# Side-chain requirements of a nanobody interface with an endonuclease

The site on this endonuclease posed a problem of mixed chemistry. Its helices presented aliphatic and aromatic side chains among lysines and glutamines, while the neighbouring strands and loops offered backbone groups, a tryptophan and acidic residues. A binder had to cover the nonpolar surface without stranding polar groups away from water or a partner. The binder examined here was a 116-residue nanobody (VHH). All structures and binding effects described below were computed, and none was measured.

Target sequence: MTEDNKTTTWWVYFLRCNDNSLYAGVTTDIQRRIAEHNNSKLGAKYTRARRPVSLAYLEAADNKSSACKKEYQIRHLTKAKKEQLVSIFNHK

Starting nanobody sequence: QLQLVESGGGLVQAGGSMRLSCAASGTISDNIMGWHRQAPGKQRELVAKISYGVTYYDDSVKGRFTISRDNTKNTVYLQMNSLKVEDTAVYYCAALEYKGGMNIYWGQGTQVTVSS

Predicted starting complex, target first:
Amino acid sequence: MTEDNKTTTWWVYFLRCNDNSLYAGVTTDIQRRIAEHNNSKLGAKYTRARRPVSLAYLEAADNKSSACKKEYQIRHLTKAKKEQLVSIFNHK
Amino acid sequence: QLQLVESGGGLVQAGGSMRLSCAASGTISDNIMGWHRQAPGKQRELVAKISYGVTYYDDSVKGRFTISRDNTKNTVYLQMNSLKVEDTAVYYCAALEYKGGMNIYWGQGTQVTVSS
Repeated sequence: MTEDNKTTTWWVYFLRCNDNSLYAGVTTDIQRRIAEHNNSKLGAKYTRARRPVSLAYLEAADNKSSACKKEYQIRHLTKAKKEQLVSIFNHK
Repeated sequence: QLQLVESGGGLVQAGGSMRLSCAASGTISDNIMGWHRQAPGKQRELVAKISYGVTYYDDSVKGRFTISRDNTKNTVYLQMNSLKVEDTAVYYCAALEYKGGMNIYWGQGTQVTVSS
């Protein structure tokens, strides 16, 4: 039995970038990761070039494997489908 | 494919309580489930969502509404307390189904009317 699922929440997210694009990612600490994307060189190259970014979508996942699988799926959606997901289940 | 049926709506006095149910035709444990509402003349808005026991609430309902789910009954609930006239709307259940390509399903809606 793994201990991973007892104490750690894995987050799957979209960030809205300054050019209106959506960036997908996973993390265990959404507040820290958003701050990195906006304020530090630890942010992704994509988001560093398109600051500021804001949280547009957030989903909990059961474990790391599930989070990564979900992130892959949302990353590969069409723009229209990504916008539908954000519109219906957004955090704004 | 996945079918959602809401129930439990009706007329209630301001300050009262009501529980909505959303019965799903299949397993919902891995889905994001949400409650939305649409007031007259307004766009449909997210009220609450639940994913693996993690919940989100719109600021207008925090502390008054509770979303929960019973995976053995494939049912999602919205407990609404301290109801206000501005909560009057059609309430819709929604599901984001991971399986089958990230599809979104909606119920037919149930009317909630809060009278003063």

Residues were numbered sequentially along each chain, without an antibody numbering scheme. Every edit was made in the binder, and each variant was compared with the template, the best design up to that point.

## The framework face and the target's C-terminal region

Introducing G34W and Y56T into the starting binder left its predicted affinity about the same. In CDR1, G34 had only grazed target F89, whereas tryptophan lay against both I88 and F89. In CDR2, threonine gave up the tyrosine's contact with target H91 and just reached K92. The pose shifted, adding CDR3 contacts with target I74, K81 and Q84. However, binder H36 and K49 lost their hydrogen bonds to the backbone of target I88 and F89, respectively, and binder A94 left F89. Gains and losses may have cancelled, and neither edit was kept.

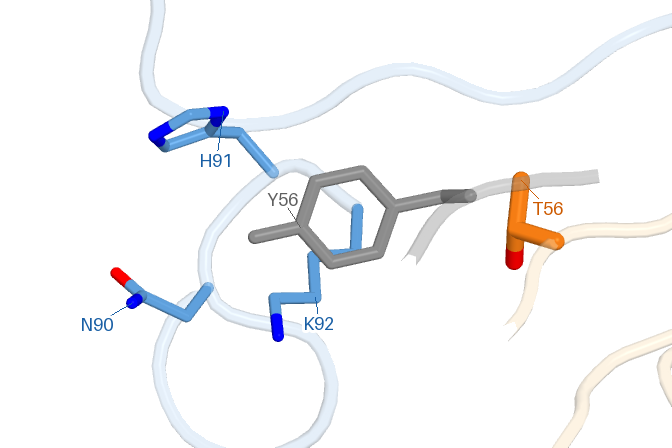
The Y56T edit beside target N90, H91 and K92, with the old side chain in gray, the new one in orange and target residues in blue. Dashes in these pictures mark polar contacts in a single prediction; the text goes by what most predictions agree on, which may be fewer bonds.

With L96I applied, binding was predicted to be maintained. Either isomer at this CDR3 position rested against target L85 and F89, suggesting that the nonpolar patch tolerated a change in branching. Binder H36 gained contact with target F89 and binder M102 with target K81, while binder Y98 exchanged target K70 for I74. The template retained leucine.

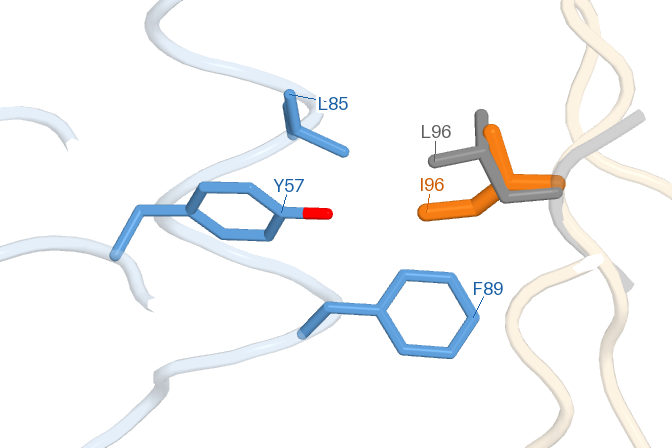
The L96I edit with target Y57, L85 and F89.

## The CDR2 tip and the end of CDR3

For Y52K with V54I, the computed binding was essentially unchanged from the template. Binder Y52 had contacted target A61 and D62 and hydrogen-bonded to K70; lysine instead lay along A60 and D62 and formed a salt bridge with the latter. Isoleucine at 54 kept target W11 but lost A60. Binder Y98 gained a hydrogen bond to target Y57 and contact with I74, but binder D30 came near the like charge of target D62, possibly offsetting the gains. The pair was not carried forward.

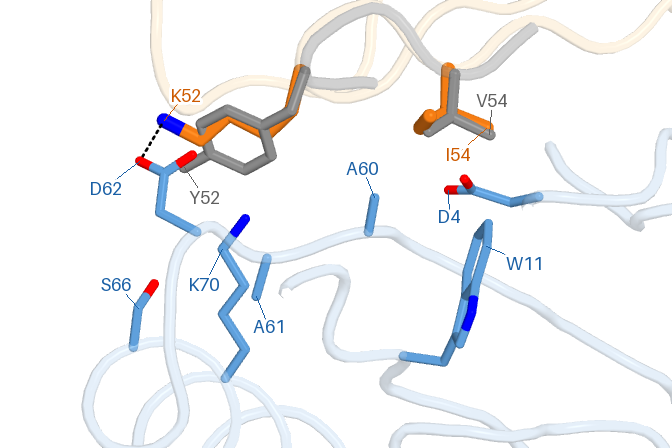
The Y52K and V54I edits among target residues including W11, A60, D62 and K70.

The I104H variant, modelled in complex with the target, appeared to be a weaker binder. Isoleucine at this CDR3 position had spanned target Q84, I88 and F89, whereas histidine retained only I88. A flat, polar imidazole probably suited this largely nonpolar helical surface less well than a branched hydrocarbon, and the edit was discarded.

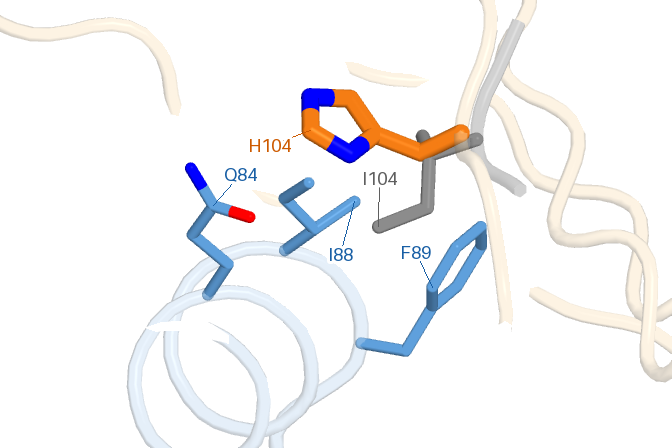
The I104H edit with target Q84, I88 and F89.

I104L left the nanobody an equally good binder in the prediction. Leucine preserved the contacts with target Q84, I88 and F89, consistent with a need for aliphatic bulk more than for one exact shape. The starting design remained the template.

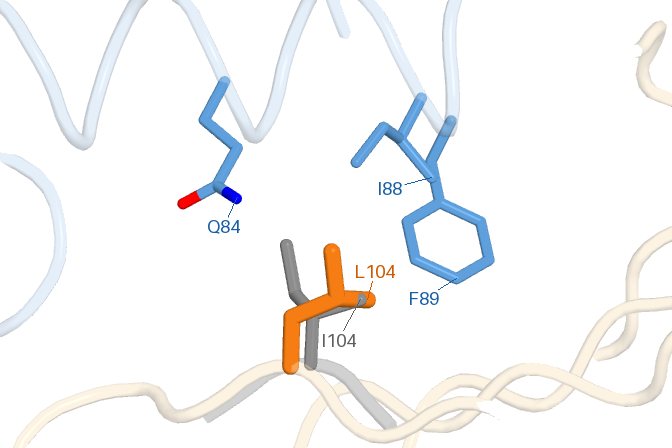
The I104L edit with target Q84, I88 and F89.

When Y52W and V54W were made together, recognition of the target was predicted to improve. Tryptophan at 52 stayed against target A61 and D62 but lacked the tyrosine's hydrogen bond to K70. At 54, where valine had reached target W11 and A60, the indole also covered L58 and E59. Broader coverage of the strands was a plausible source of the gain, although this variant alone could not separate the edits. Both entered the template.

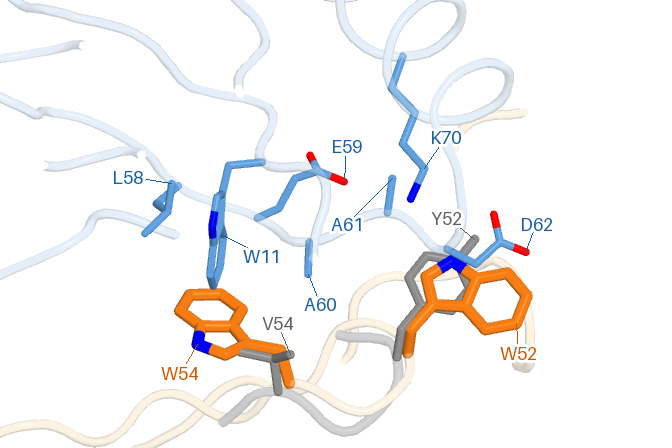
The Y52W and V54W edits with target W11, L58, E59, A60, A61, D62 and K70.

## CDR3 along the target helices

Introducing N103Y into this template sharply lowered its predicted affinity. The asparagine had made only glancing contact with target K81, and the variant could not be placed reliably on the target. A bulky ring might have disturbed the conformation of CDR3, but the contacts did not explain so large a loss. The edit was rejected.

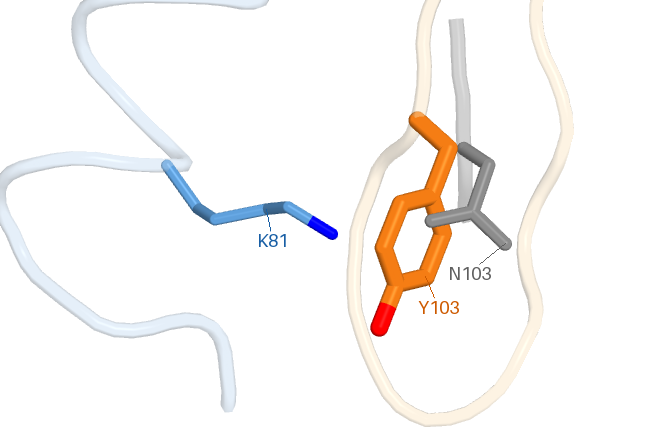
The N103Y variant laid onto the template's pose, near target K81.

With M102V applied, modelled binding was enhanced. Methionine had contacted target Q73, I74 and L77; valine kept Q73 and L77, exchanged I74 for L85, and preserved the backbone hydrogen bond to target K81. Binder Y98 took up the contact with I74 while losing its backbone hydrogen bond to Q73, and binder D30 gained a salt bridge and a backbone hydrogen bond with target K70. The compact side chain may have let the loops settle more favorably against the helices. M102V was carried forward.

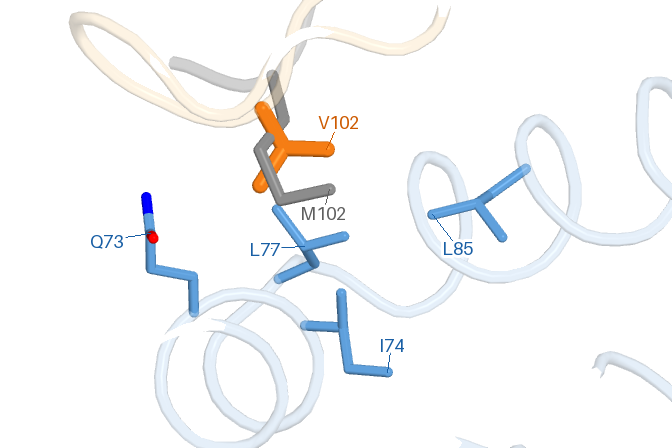
The M102V edit with target Q73, I74, L77 and L85.

## Around the target strand and its acidic loop

For W52S, the prediction was binding on a par with the template. Serine kept the contacts with target A61 and D62, added A60 and hydrogen-bonded to D62, while binder D30 again approached that like-charged residue. A small hydrogen-bond donor could apparently stand in for a large ring beside this loop. The template kept tryptophan.

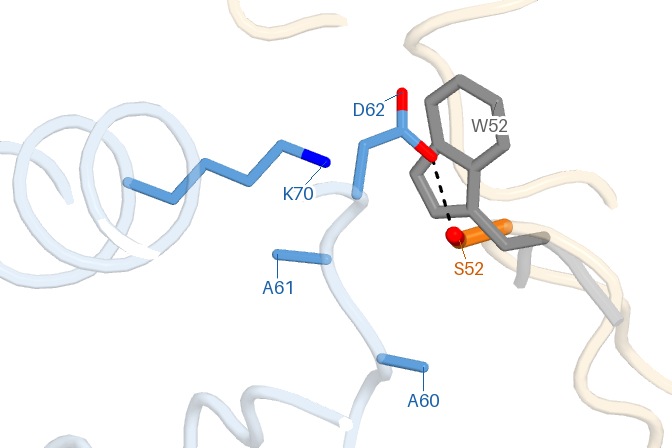
The W52S edit with target A60, A61, D62 and K70.

The variant combining S51A and Y98H was modelled as a far weaker binder. In the template, binder S51 had hydrogen-bonded to the backbone of target A60, and binder Y98 had hydrogen-bonded to target E59 while lying across E59, K70, Q73 and I74. No dependable pose emerged for the variant. Alanine lacks a hydroxyl and histidine has less reach than tyrosine, so either anchor could have failed, and the loss could not be assigned to one edit. Neither was kept.

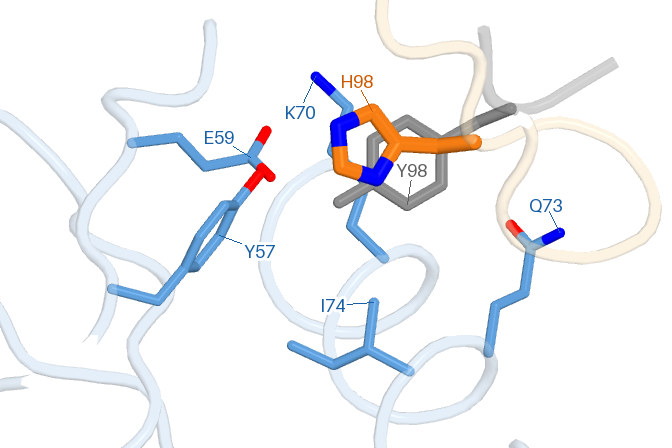
The Y98H edit, with the variant laid onto the template's pose, beside target Y57, E59, K70, Q73 and I74.

S51E with W52Y left the nanobody a weaker predicted binder. Glutamate retained a hydrogen bond to the backbone of target A60 but also pressed against E59, and tyrosine at 52 contacted D62 without A61. Binder W54 traded target L58 for T9, and binder D30 lost its salt bridge and backbone hydrogen bond with target K70. Placing a carboxylate beside an acidic target residue may have been unfavorable, although that edit was not tested alone. The template was unchanged.

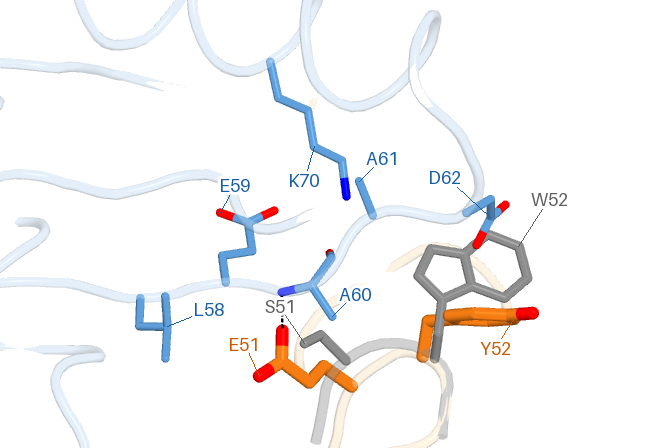
The S51E and W52Y edits with target L58, E59, A60, A61, D62 and K70.

Once I32L and Y56S were made, computed recognition of the target improved. Leucine in CDR1 met the same target residues as isoleucine, namely Y57, E59 and F89. Binder Y56 had leaned on target H91 and hydrogen-bonded to the backbone of K92; serine instead hydrogen-bonded to H91 through both side chain and backbone. Binder L46 gained contact with H91, and binder Y98 recovered its backbone hydrogen bond to target Q73. Against this, binder W54 lost target E59 and H91, and binder D58 lost a salt bridge with target K92. Closer polar pairing with H91, a better fit of leucine, or both may have outweighed those losses. The edits joined the template together.

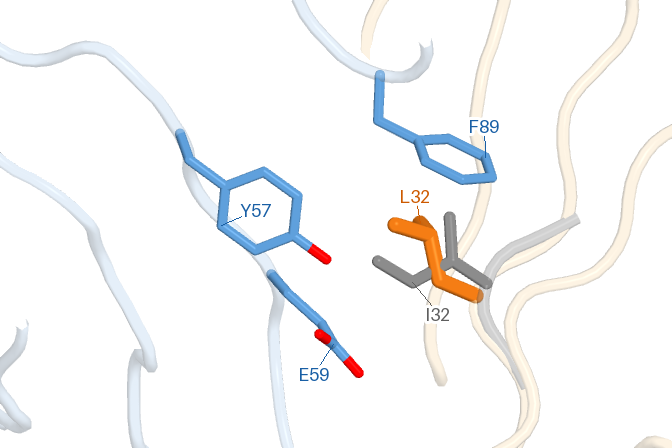
The I32L edit with target Y57, E59 and F89.

## The CDR loops across the helices and acidic loop

Introducing G101S into the binder kept its predicted affinity at about the same level. Glycine and serine alike only brushed target Q73, so the added hydroxyl seemingly found no useful partner at this edge of CDR3. Glycine was retained.

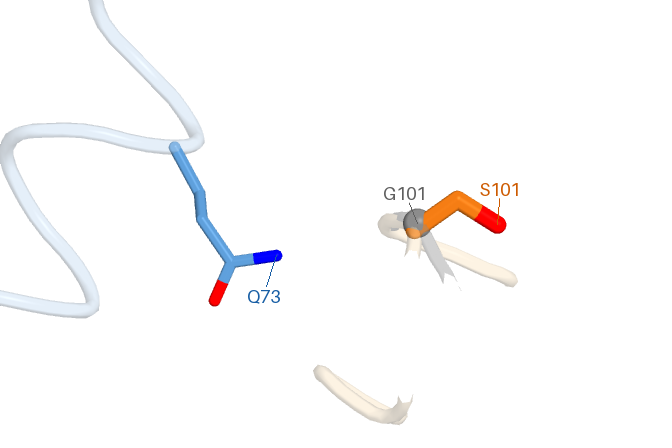
The G101S edit near target Q73.

With W52Y applied alone, binding was expected to be maintained. Tyrosine, the starting residue, covered target A61 and D62 just as tryptophan had. Although the background differed, this tolerance pointed to V54W as the likelier source of the gain with Y52W, and to S51E as the likelier source of the loss with W52Y. Tryptophan stayed in the template.

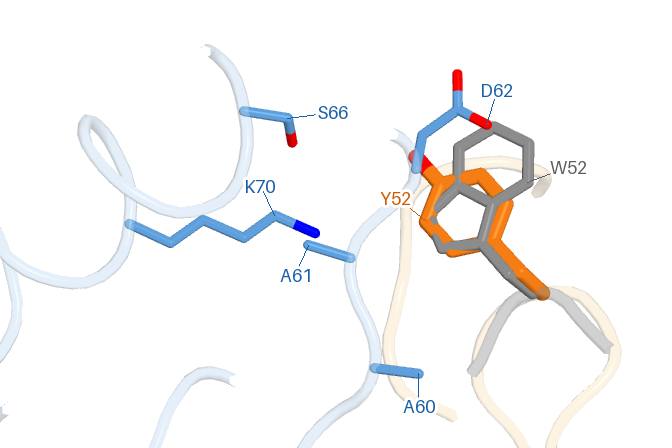
The W52Y edit with target A60, A61, D62, S66 and K70.

For Y98S, computed binding was weakened relative to the template. Tyrosine had bridged the target's strand and helix, contacting E59, K70, Q73 and I74, with a side-chain hydrogen bond to E59 and a backbone one to Q73. Serine scarcely reached Q73. Binder D30 also lost its salt bridge with target K70, although binder W54 regained target E59. Serine was probably too short to deliver its hydroxyl or replace the ring's surface, and the edit was dropped.

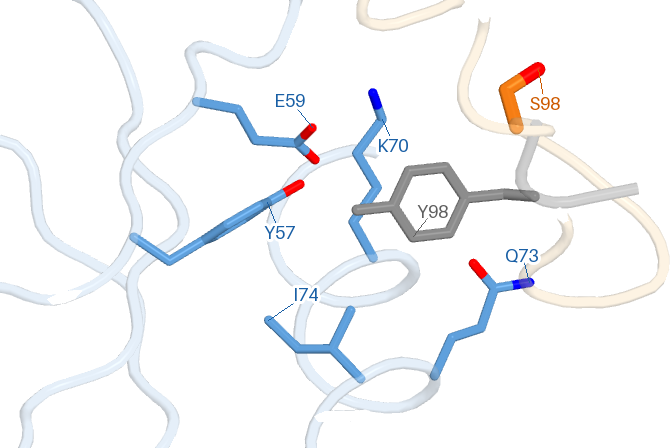
The Y98S edit with target Y57, E59, K70, Q73 and I74.

The variant carrying D30Y and Y98Q, modelled with the target, appeared to bind more weakly. Tyrosine at 30 in CDR1 preserved the backbone hydrogen bond to target K70 but could not form the salt bridge. Glutamine at 98 hydrogen-bonded to target K70 and Q73, yet gave up E59 and I74. The new polar contacts apparently did not make up for the missing ring, the missing charge, or both. Neither edit was adopted.

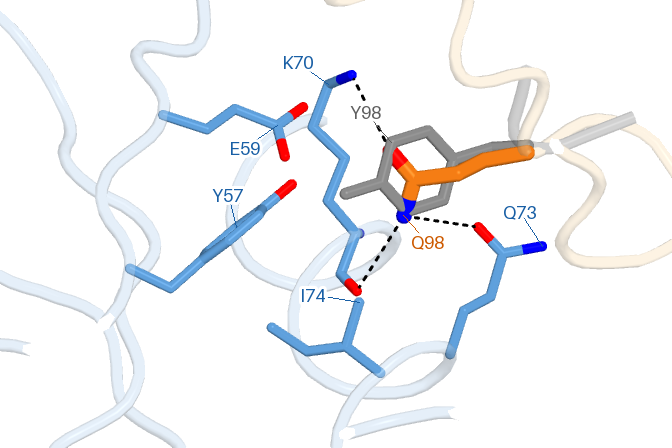
The Y98Q edit with target Y57, E59, K70, Q73 and I74.

## The margins of the hydrophobic patch

G34W with N103D left the nanobody a weaker binder in the model. Tryptophan again extended a marginal contact with target F89 across I88 and F89, and the hydrogen bonds from binder H36 and K49 to their backbone were again lost. Binder L46 also parted from target N90. Neither asparagine nor aspartate at 103 engaged the target consistently. The indole may have displaced useful polar contacts, but G34W had been tolerated alongside Y56T, so a contribution from N103D could not be excluded. The pair was discarded.

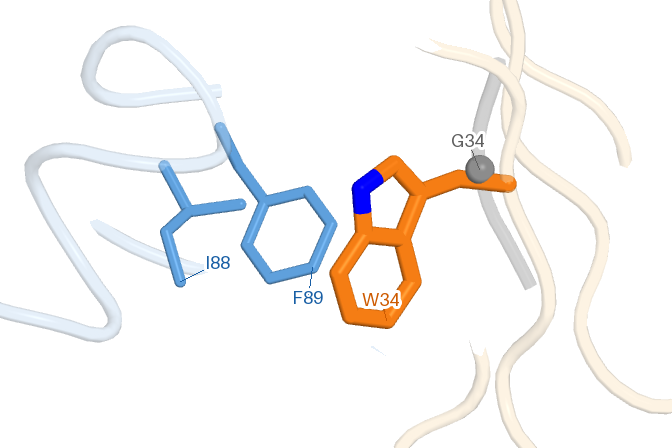
The G34W edit with target I88 and F89.

When N103I was made, recognition of the target was predicted to continue about as before. Isoleucine, like asparagine, formed no persistent target contact. The position therefore did not appear to require asparagine, and the large loss with tyrosine remained unexplained. The edit was not retained.

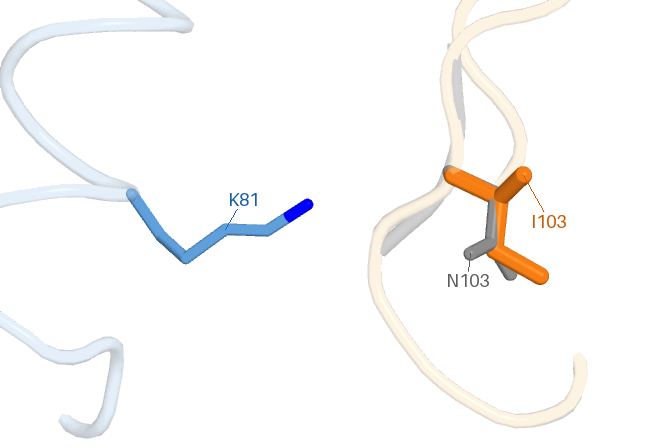
The N103I edit near target K81.

## The whole interface

The best design overall carried I32L, Y52W, V54W, Y56S and M102V, and was predicted to bind far better than the starting nanobody, with a confidently modelled interface.

Final nanobody sequence: QLQLVESGGGLVQAGGSMRLSCAASGTISDNLMGWHRQAPGKQRELVAKISWGWTSYDDSVKGRFTISRDNTKNTVYLQMNSLKVEDTAVYYCAALEYKGGVNIYWGQGTQVTVSS

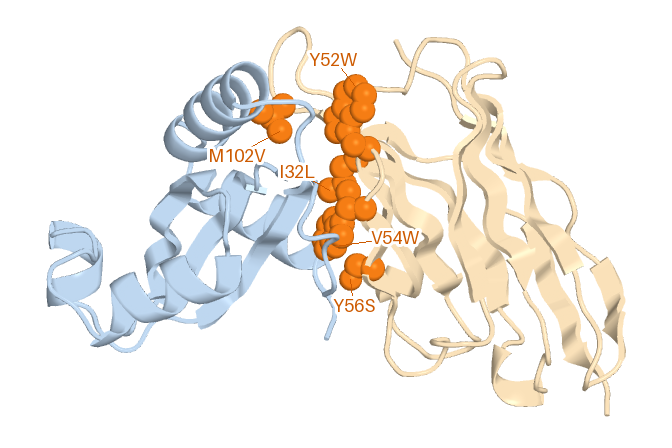
The whole final complex, with the target in pale blue, the binder in pale orange and the side chains that differ from the start as orange spheres.

The predictions favored a nonpolar surface over target L85, I88 and F89, supplied by binder L32, L46, A94, L96, V102, I104 and W106. Leucine and isoleucine served equally at 96 and 104, while valine was preferred to methionine at 102. Large aromatics were favored where they spanned several target residues: tyrosine at 98 between E59 and the helix bearing K70, Q73 and I74, and probably tryptophan at 54 over W11, L58 and A60.

Around this core, the favored design paired polar groups closely. Binder H36, K49 and S51 hydrogen-bonded to the target backbone, binder S56 to target H91, and binder D30 formed a salt bridge with target K70. Position 52 was permissive, accepting tryptophan, tyrosine or serine. The predictions argued against histidine at 104, loss of the tyrosine at 98, and tyrosine at 103 despite that position's scant contact. With less certainty, because the edits came in pairs, they also disfavored replacing the serine at 51, removing the charge at 30, and adding bulk at 34 at the expense of hydrogen bonds to the target backbone.